# Antibody Fv variants against antitoxin HigA-2

Target, bacterial antitoxin HigA-2: MPITTEEVVAIRQQLNLSRSVFAMYLRTNTRTLENWEQGRATPNAQATTLIRLVERFPQTIEQLAALG

Starting Fv, numbered sequentially along each chain: VH: EVQLVESGGGLVQPGGSLRLSCAASGLDIDSYNMSWVRQAPGKGLEWVSVFNNERPGNNADSVKGRFTISRDNSKNTLYLQMNSLRAEDTAVYYCARDFMLSLNSVWGQGTTVTVSS VL: DIQMTQSPSSLSASVGDRVTITCRASQSIRFYLNWYQQKPGKAPKLLIYAADNLESGVPSRFSGSGSGTDFTLTISSLQPEDFAIYYCQEVNFLKWKFTFGPGTKVDIK

Computed backbone of the complex, before any changes:
């Protein structure tokens, strides 16, 4: 399911996360997340799935953090 | 150990102004979305204003143009500037840390604003 | 703007009863719905977020369900400490609007 730049920003903000912290949990870097949020690139299917998962089940962010 | 303490409430005449403060301890307010929520005597909850972790986010239509949310990170304090007060603004005003994904939803104990002639 | 309604406005129930409270949004809000409990003289307490996610520390007798416009809070076996007012809330981080429902009072029978 495609995700808009506005949605990526809104999901991060509702999780109360900085770009650097959200990127770390998604196993990507801050520059890549900035590109998604500004419309310069689109998350791939795996990244989109993770973002949609934490949108629906916010507790998942803690589980991603715990994976180390 | 996380605590929000509101202050600045009081009695004010219609048309007057007040500034509410919300002092945070045990959390950095620049890391969270912060809201003001009010409750008129004997009535339900009403969301008033939100500051997202970067900037002011929005105000409820009932207070738009009259209330301004702000933040002083050096004092770890959230503010609500209330201008052109009306009788219907009479309420207990709560400061709250964001409620969508909060492992610990945190509310202050509230400060009372009374607007009457 | 989204209008939120709750039914019933109040109810009386006995300890041990199953209690169901409903919340309706005037337009679809997908799963962006929270439930709160408030006791007299106290600040509200978050129970359920994102329609059906139980907040940490909240007893498992509380559950949420629904999506779109119709949502339900269920207390499977009412306890003495559950007599309170319950509020639903629409949560919209695209428009930054957070509208509460009018509340449902749960009293002892």
């Amino acid at each position: 399911m495609p995700i808009t730049t506005e949605e990526v920003v809104a999901i991060r903000q509702q999780l109360n996360l900085s770009r650097s912290v959200f990127a770390m949990y998604l196993r990507t870097n801050t520059r890549t997340l900035e590109n998604w949020e500004q419309g310069r690139a689109t998350p791939n299917a795996q990244a989109t799935t993770l973002i949609r998962l934490v949108e629906r089940f916010p507790q998942t962010i803690e589980q991603l953090a715990a994976l180390g | 150990e996380v605590q929000l303490v509101e202050s600045g409430g009081g009695l004010v005449q219609p048309g007057g102004s007040l500034r509410l403060s919300c002092a945070a301890s045990g959390l950095d307010i620049d890391s969270y979305n912060m809201s003001w929520v009010r409750q008129a005597p004997g009535k339900g909850l009403e969301w008033v204003s939100v500051f997202n972790n970067e900037r002011p986010g929005n105000n409820a239509d009932s207070v738009k143009g009259r209330f301004t949310i702000s933040r002083d990170n050096s004092k770890n304090t959230l503010y609500l500037q209330m201008n052109s007060l009306r009788a219907e603004d009479t309420a207990v005003y709560y400061c709250a840390r964001d409620f969508m994904l909060s492992l610990n939803s945190v509310w202050g104990q509230g400060t009372t604003v009374t607007v009457s002639s | 703007d989204i209008q939120m309604t709750q039914s019933p406005s109040s109810l009386s129930a006995s300890v041990g009863d199953r209690v169901t409270i409903t919340c309706r949004a005037s337009q679809s809000i997908r799963f962006y719905l929270n439930w709160y409990q408030q006791k007299p003289g106290k600040a509200p307490k978050l129970l359920i977020y994102a329609a059906d996610n139980l907040e940490s520390g909240v007893p498992s007798r509380f559950s949420g369900s629904g999506s779109g416009t119709d949502f339900t809070l269920t207390i499977s076996s009412l306890q003495p400490e559950d007599f309170a007012i319950y509020y639903c809330q629409e949560v919209n981080f695209l428009k930054w609007k957070f509208t509460f429902g009018p509340g449902t009072k749960v009293d002892i029978k």

None of these binders has been made or tested, and all structures and binding effects are predictions.

## VH L101I

Against the starting baseline, VH L101I is predicted to leave binding about unchanged. In CDR-H3, leucine rests against target L15, while isoleucine keeps that contact and also reaches P58. Either aliphatic shape seems to suit this nonpolar patch. The baseline keeps leucine.

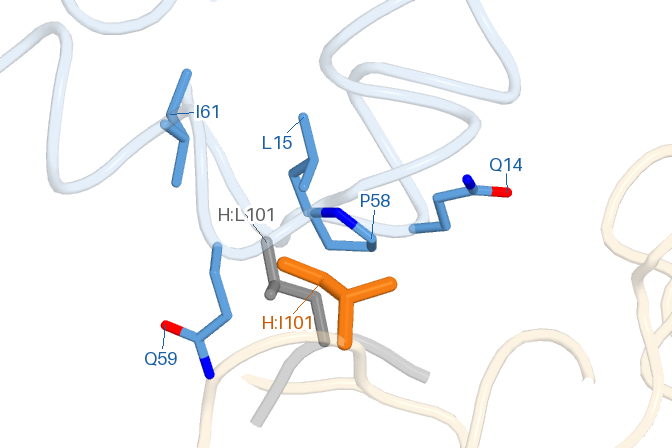
VH L101I near target Q14, L15, P58, Q59 and I61, with the old side chain gray, the new one orange and target residues blue. Dashes in these pictures mark polar contacts in a single prediction; the discussion ignores those that don't recur across predictions.

## VL Y32D

VL Y32D is unfavorable for predicted binding. The CDR-L1 tyrosine hydrogen-bonds to target Q14 and E55 and lies against E55, whereas aspartate only grazes Q14. It is probably too short to bridge them, and it brings negative charge toward E55. New contacts elsewhere, including a salt bridge from VH E54 to target R19, do not compensate, so tyrosine stays.

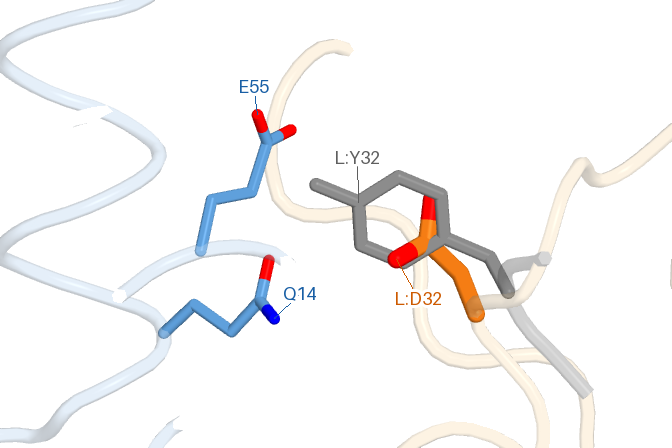
VL Y32D with target Q14 and E55.

## VH Y32P and VL Y32W

The binder bearing VH Y32P and VL Y32W is expected to stick far worse than the baseline. Proline gives up a faint CDR-H1 contact with target N16. In VL, tryptophan still leans on target E55 but makes neither of tyrosine's hydrogen bonds. Those bonds may matter, or proline may distort its loop; this variant cannot separate the two. Neither mutation is kept.

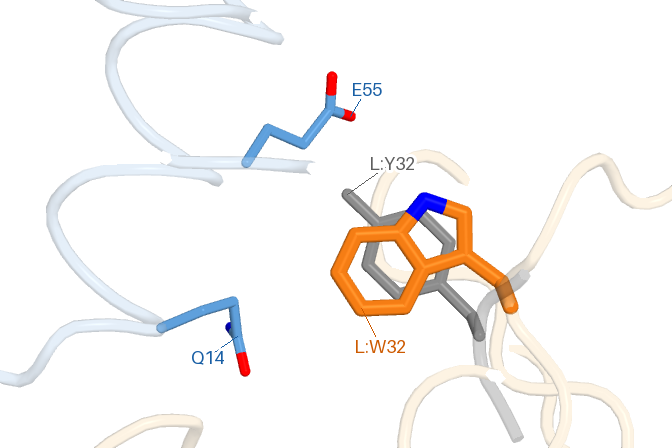
VL Y32W with target Q14 and E55.

## VL N53I

VL N53I renders the binder stickier toward the target in the prediction. The CDR-L2 asparagine only brushes target R56 and F57, while isoleucine settles against F57, a loop residue. A nonpolar side chain is plausibly a better partner for that aromatic ring than an amide. This variant becomes the baseline.

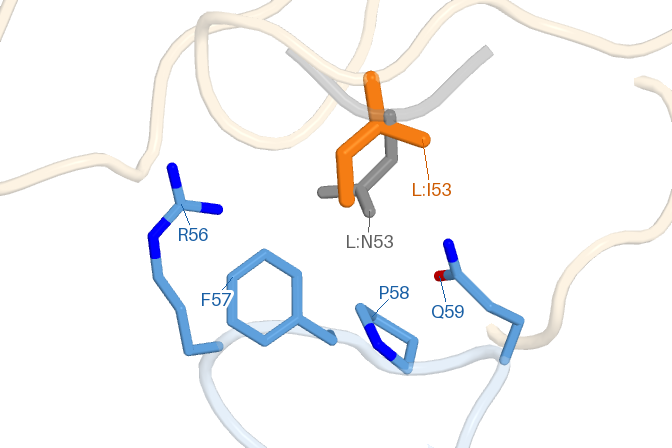
VL N53I beside target R56, F57, P58 and Q59.

## VH F99Y

The sequence containing VH F99Y is computed to bind about as tightly as the baseline. The CDR-H3 phenylalanine has no lasting target contact, and tyrosine merely skims target Q14 and N16, so the added hydroxyl appears to find little to do. VL L94 picks up target E7, to no evident effect. Phenylalanine stays.

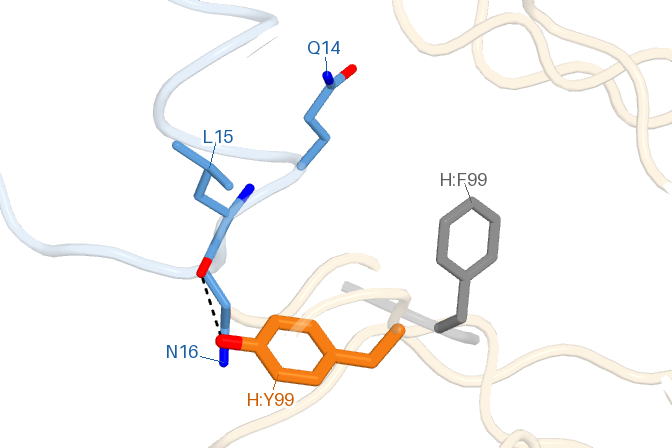
VH F99Y near target Q14, L15 and N16.

## VL Y32S

Against the baseline, VL Y32S is predicted to make a much poorer binder. Tyrosine both nestles against and hydrogen-bonds to target Q14 and E55, but serine holds on to neither. Taken with aspartate and, less cleanly, tryptophan, this suggests that the position needs a ring that carries a hydroxyl out to the target. The mutation is dropped.

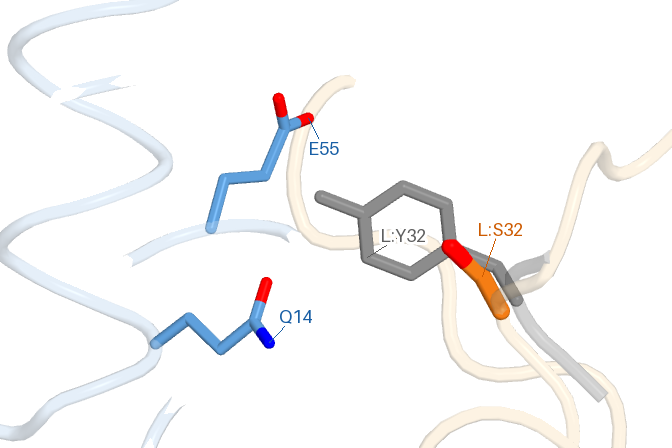
VL Y32S with target Q14 and E55.

## VH S31N

VH S31N is roughly neutral for modelled binding. Serine and asparagine alike make only glancing contact with target N16, so this CDR-H1 position seems peripheral. Elsewhere, a salt bridge from VH E54 to target R12 and a contact from VL L94 to target E7 appear without a net benefit. The baseline stands.

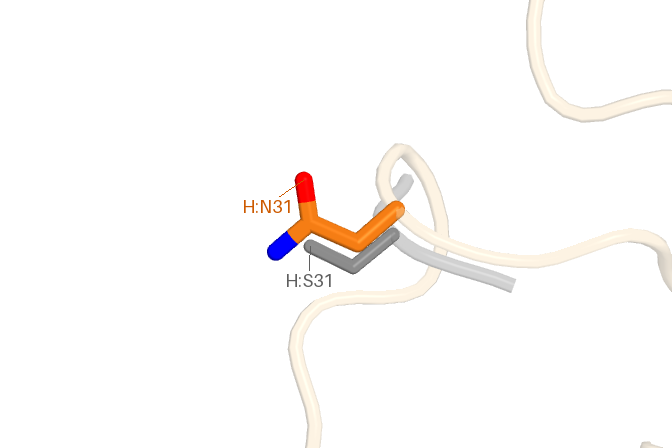
VH S31N, with no target residue close enough to be drawn.

## VL F31N

The binder bearing VL F31N is predicted to hold the target far less well than the baseline. The CDR-L1 phenylalanine lies across target E55 and R56, where its ring can cover the nonpolar stems of these helical residues. With asparagine, no reliable binding arrangement emerges, so its contacts are unknown. Loss of that broad surface is a likely cause, and phenylalanine remains.

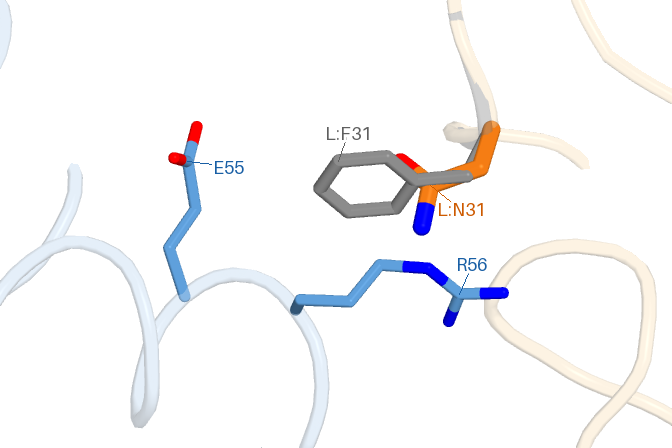
VL F31N laid onto the earlier design's pose, with target E55 and R56.

## VH S102T and VL Y49S

Together, VH S102T and VL Y49S render the binder less sticky in the model. In CDR-H3, threonine trades serine's hydrogen bond to target E62 for contact with P58. In the VL framework, serine gives up tyrosine's contact with target P58, and VL I53 also loses target F57. Weaker coverage of this patch could explain the decline, though neither mutation is isolated. Both are discarded.

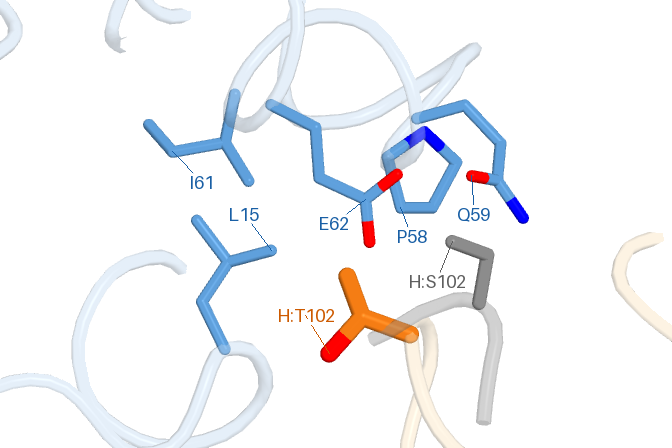
VH S102T near target L15, P58, Q59, I61 and E62.

## VL F31Q

The sequence containing VL F31Q is expected to bind much more loosely than the baseline. As with asparagine, the complex cannot be placed with confidence once the ring against target E55 and R56 is gone. A longer amide is no remedy, which suggests that the position needs nonpolar or aromatic surface. Phenylalanine is retained.

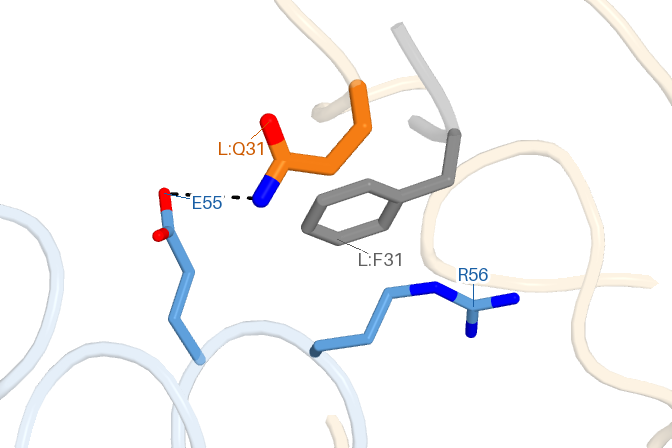
VL F31Q with target E55 and R56.

## VH D30S and VH M100Y

Against the baseline, VH D30S with VH M100Y is predicted to give a better binder. Position 30 in CDR-H1 makes no persistent target contact with either residue. In CDR-H3, methionine touches target Q14 and N16, while tyrosine fits against Q14 and P58 and hydrogen-bonds to the E55 backbone. This bridge between two helical segments is the likelier source of the gain, but the mutations are not tried separately. Both enter the baseline.

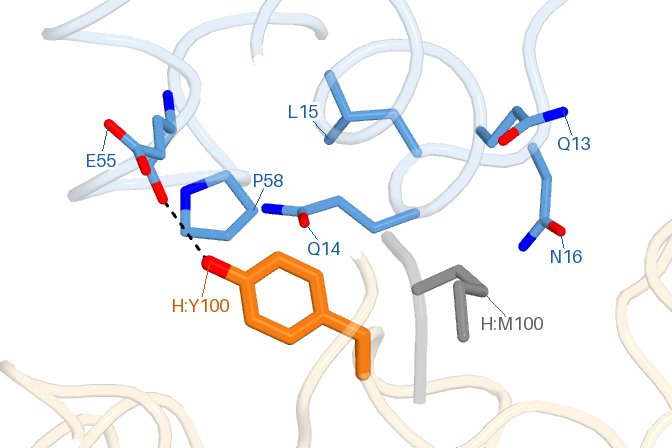
VH M100Y among target Q13, Q14, L15, N16, E55 and P58.

## VH L101I and VL F98Y

The pairing of VH L101I and VL F98Y is unfavorable for computed binding. VH L101 now touches target L15 and P58; isoleucine keeps L15 but swaps P58 for I61 and E62. VL position 98 in CDR-L3 stays clear of the target either way. Elsewhere, VL Y32 loses target Q14 and VL L94 loses E6, while VL F93 gains A10 and I11, suggesting a shifted fit. VH L101I alone is about neutral on the starting design, but the baseline has changed, so the cause is unresolved. Neither is adopted.

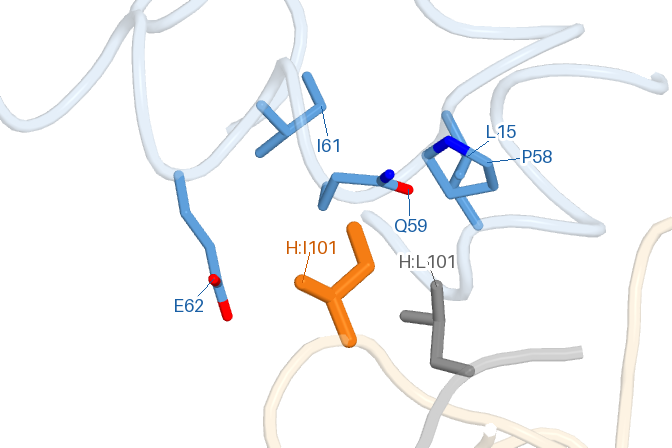
VH L101I, with the old binder laid onto the new pose, near target L15, P58, Q59, I61 and E62.

## VL F93I

The binder bearing VL F93I is modelled as sticking worse than the baseline. The CDR-L3 phenylalanine rests on target Q14, and isoleucine touches A10 and I11 as well. However, VL Y32 loses its hydrogen bond and close contact with target Q14, and VL L94 loses A10. The ring may help to hold its neighbors in place. Phenylalanine stays.

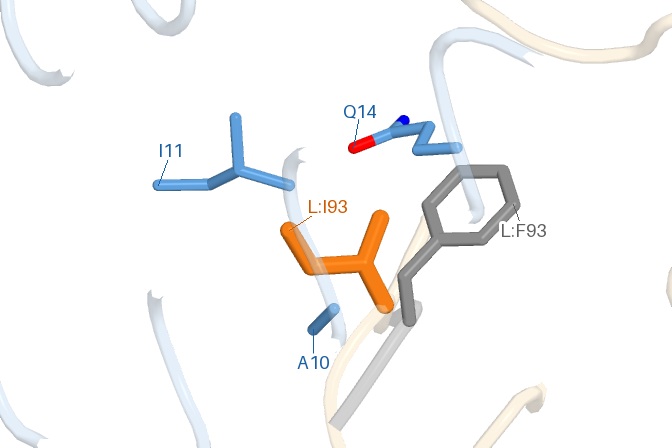
VL F93I with target A10, I11 and Q14.

## VH Y100F and VL F93T

VH Y100F and VL F93T render the binder far less sticky in the prediction. Without the hydroxyl, VH F100 keeps target Q14 but loses P58 and the hydrogen bond to the E55 backbone. VL T93 maintains contact with target Q14 and adds a hydrogen bond to it. Losing the VH hydroxyl, the VL ring or both could be responsible. The baseline is unchanged.

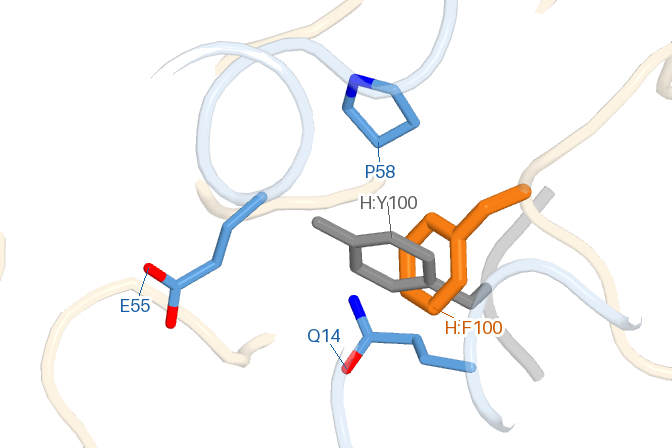
VH Y100F with target Q14, E55 and P58.

## VL R30T and VL L94E

The sequence containing VL R30T and VL L94E is predicted to bind far more weakly, with no dependable pose. In the baseline, R30 of CDR-L1 forms a salt bridge with target E55, despite sitting near the like-charged R52. L94 of CDR-L3 lies along target E6, E7 and A10. Threonine cannot make the salt bridge, and glutamate would face two acidic residues, so either could contribute. Neither is carried forward.

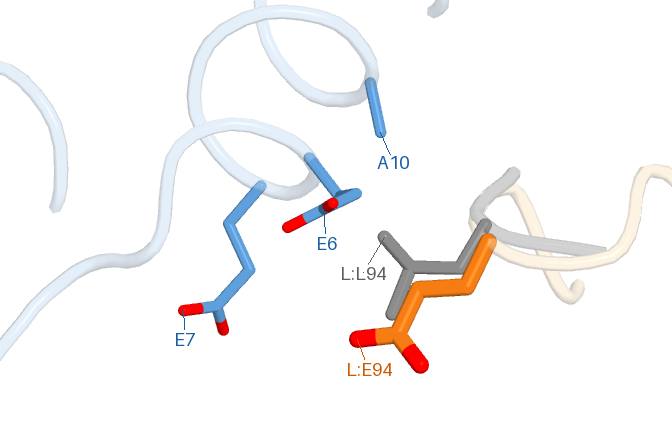
VL L94E laid onto the earlier design's pose, with target E6, E7 and A10.

## VH Y100L and VL D52E

Against the baseline, VH Y100L with VL D52E is expected to leave a much poorer binder. Leucine retains none of tyrosine's contacts with target Q14, E55 and P58, although VH L101 now reaches Q14. In CDR-L2, glutamate preserves aspartate's salt bridge to target R56 and also lies against that residue. The missing tyrosine is thus the more probable cause, though it is not isolated. Both mutations are left out.

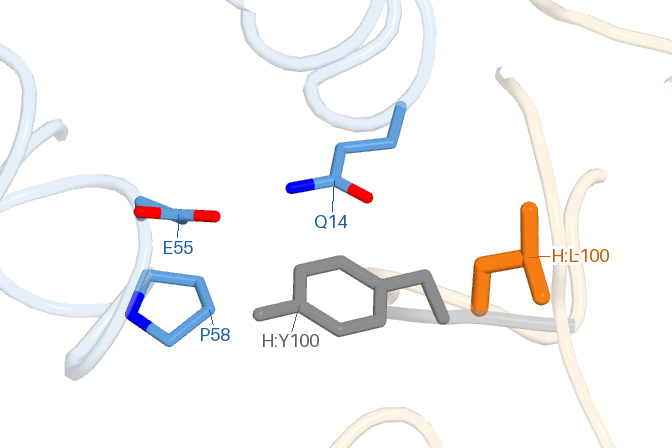
VH Y100L with target Q14, E55 and P58.

## The resulting design and what HigA-2 favors

The best design overall carries VL N53I, VH D30S and VH M100Y. It is predicted to bind far better than the start, with a confidently modelled interface.

Final Fv: VH: EVQLVESGGGLVQPGGSLRLSCAASGLDISSYNMSWVRQAPGKGLEWVSVFNNERPGNNADSVKGRFTISRDNSKNTLYLQMNSLRAEDTAVYYCARDFYLSLNSVWGQGTTVTVSS VL: DIQMTQSPSSLSASVGDRVTITCRASQSIRFYLNWYQQKPGKAPKLLIYAADILESGVPSRFSGSGSGTDFTLTISSLQPEDFAIYYCQEVNFLKWKFTFGPGTKVDIK

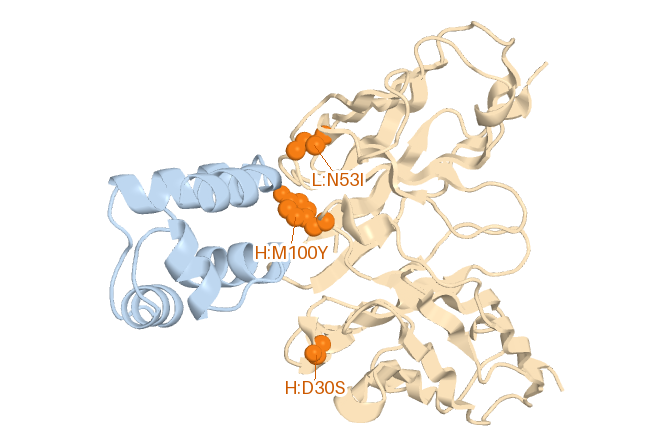
The whole final complex, with the target pale blue, the binder pale orange and side chains that differ from the start as orange spheres.

The predictions favor aromatic residues around target Q14, E55 and R56. The clearest cases are VL Y32, whose ring and hydroxyl bridge Q14 and E55, and VL F31, which covers E55 and R56. VL F93 is preferred to isoleucine beside target Q14. Tyrosine also looks best at VH 100, although all evidence there comes from paired mutations.

Nonpolar contact is favored at target L15, F57 and P58, supplied by VH L101, VL I53 and VL Y49. VL L94 and W96 cover the target helix at E6, E7, A10 and Q13.

Polar contacts complete the modelled interface. VH N33 and D98 hydrogen-bond to target N16, and VL A50 uses its backbone to bond to target R56. Salt bridges join VH E54 to target R12, VL R30 to target E55 and VL D52 to target R56. None of these binder positions is varied alone, so their individual worth is uncertain.

The predictions argue against amides at VL 31, short side chains at VL 32 and, more tentatively, acid facing target E6 and E7. They also disfavor gaining local contacts at the cost of the hydrogen bond from VL Y32 to target Q14.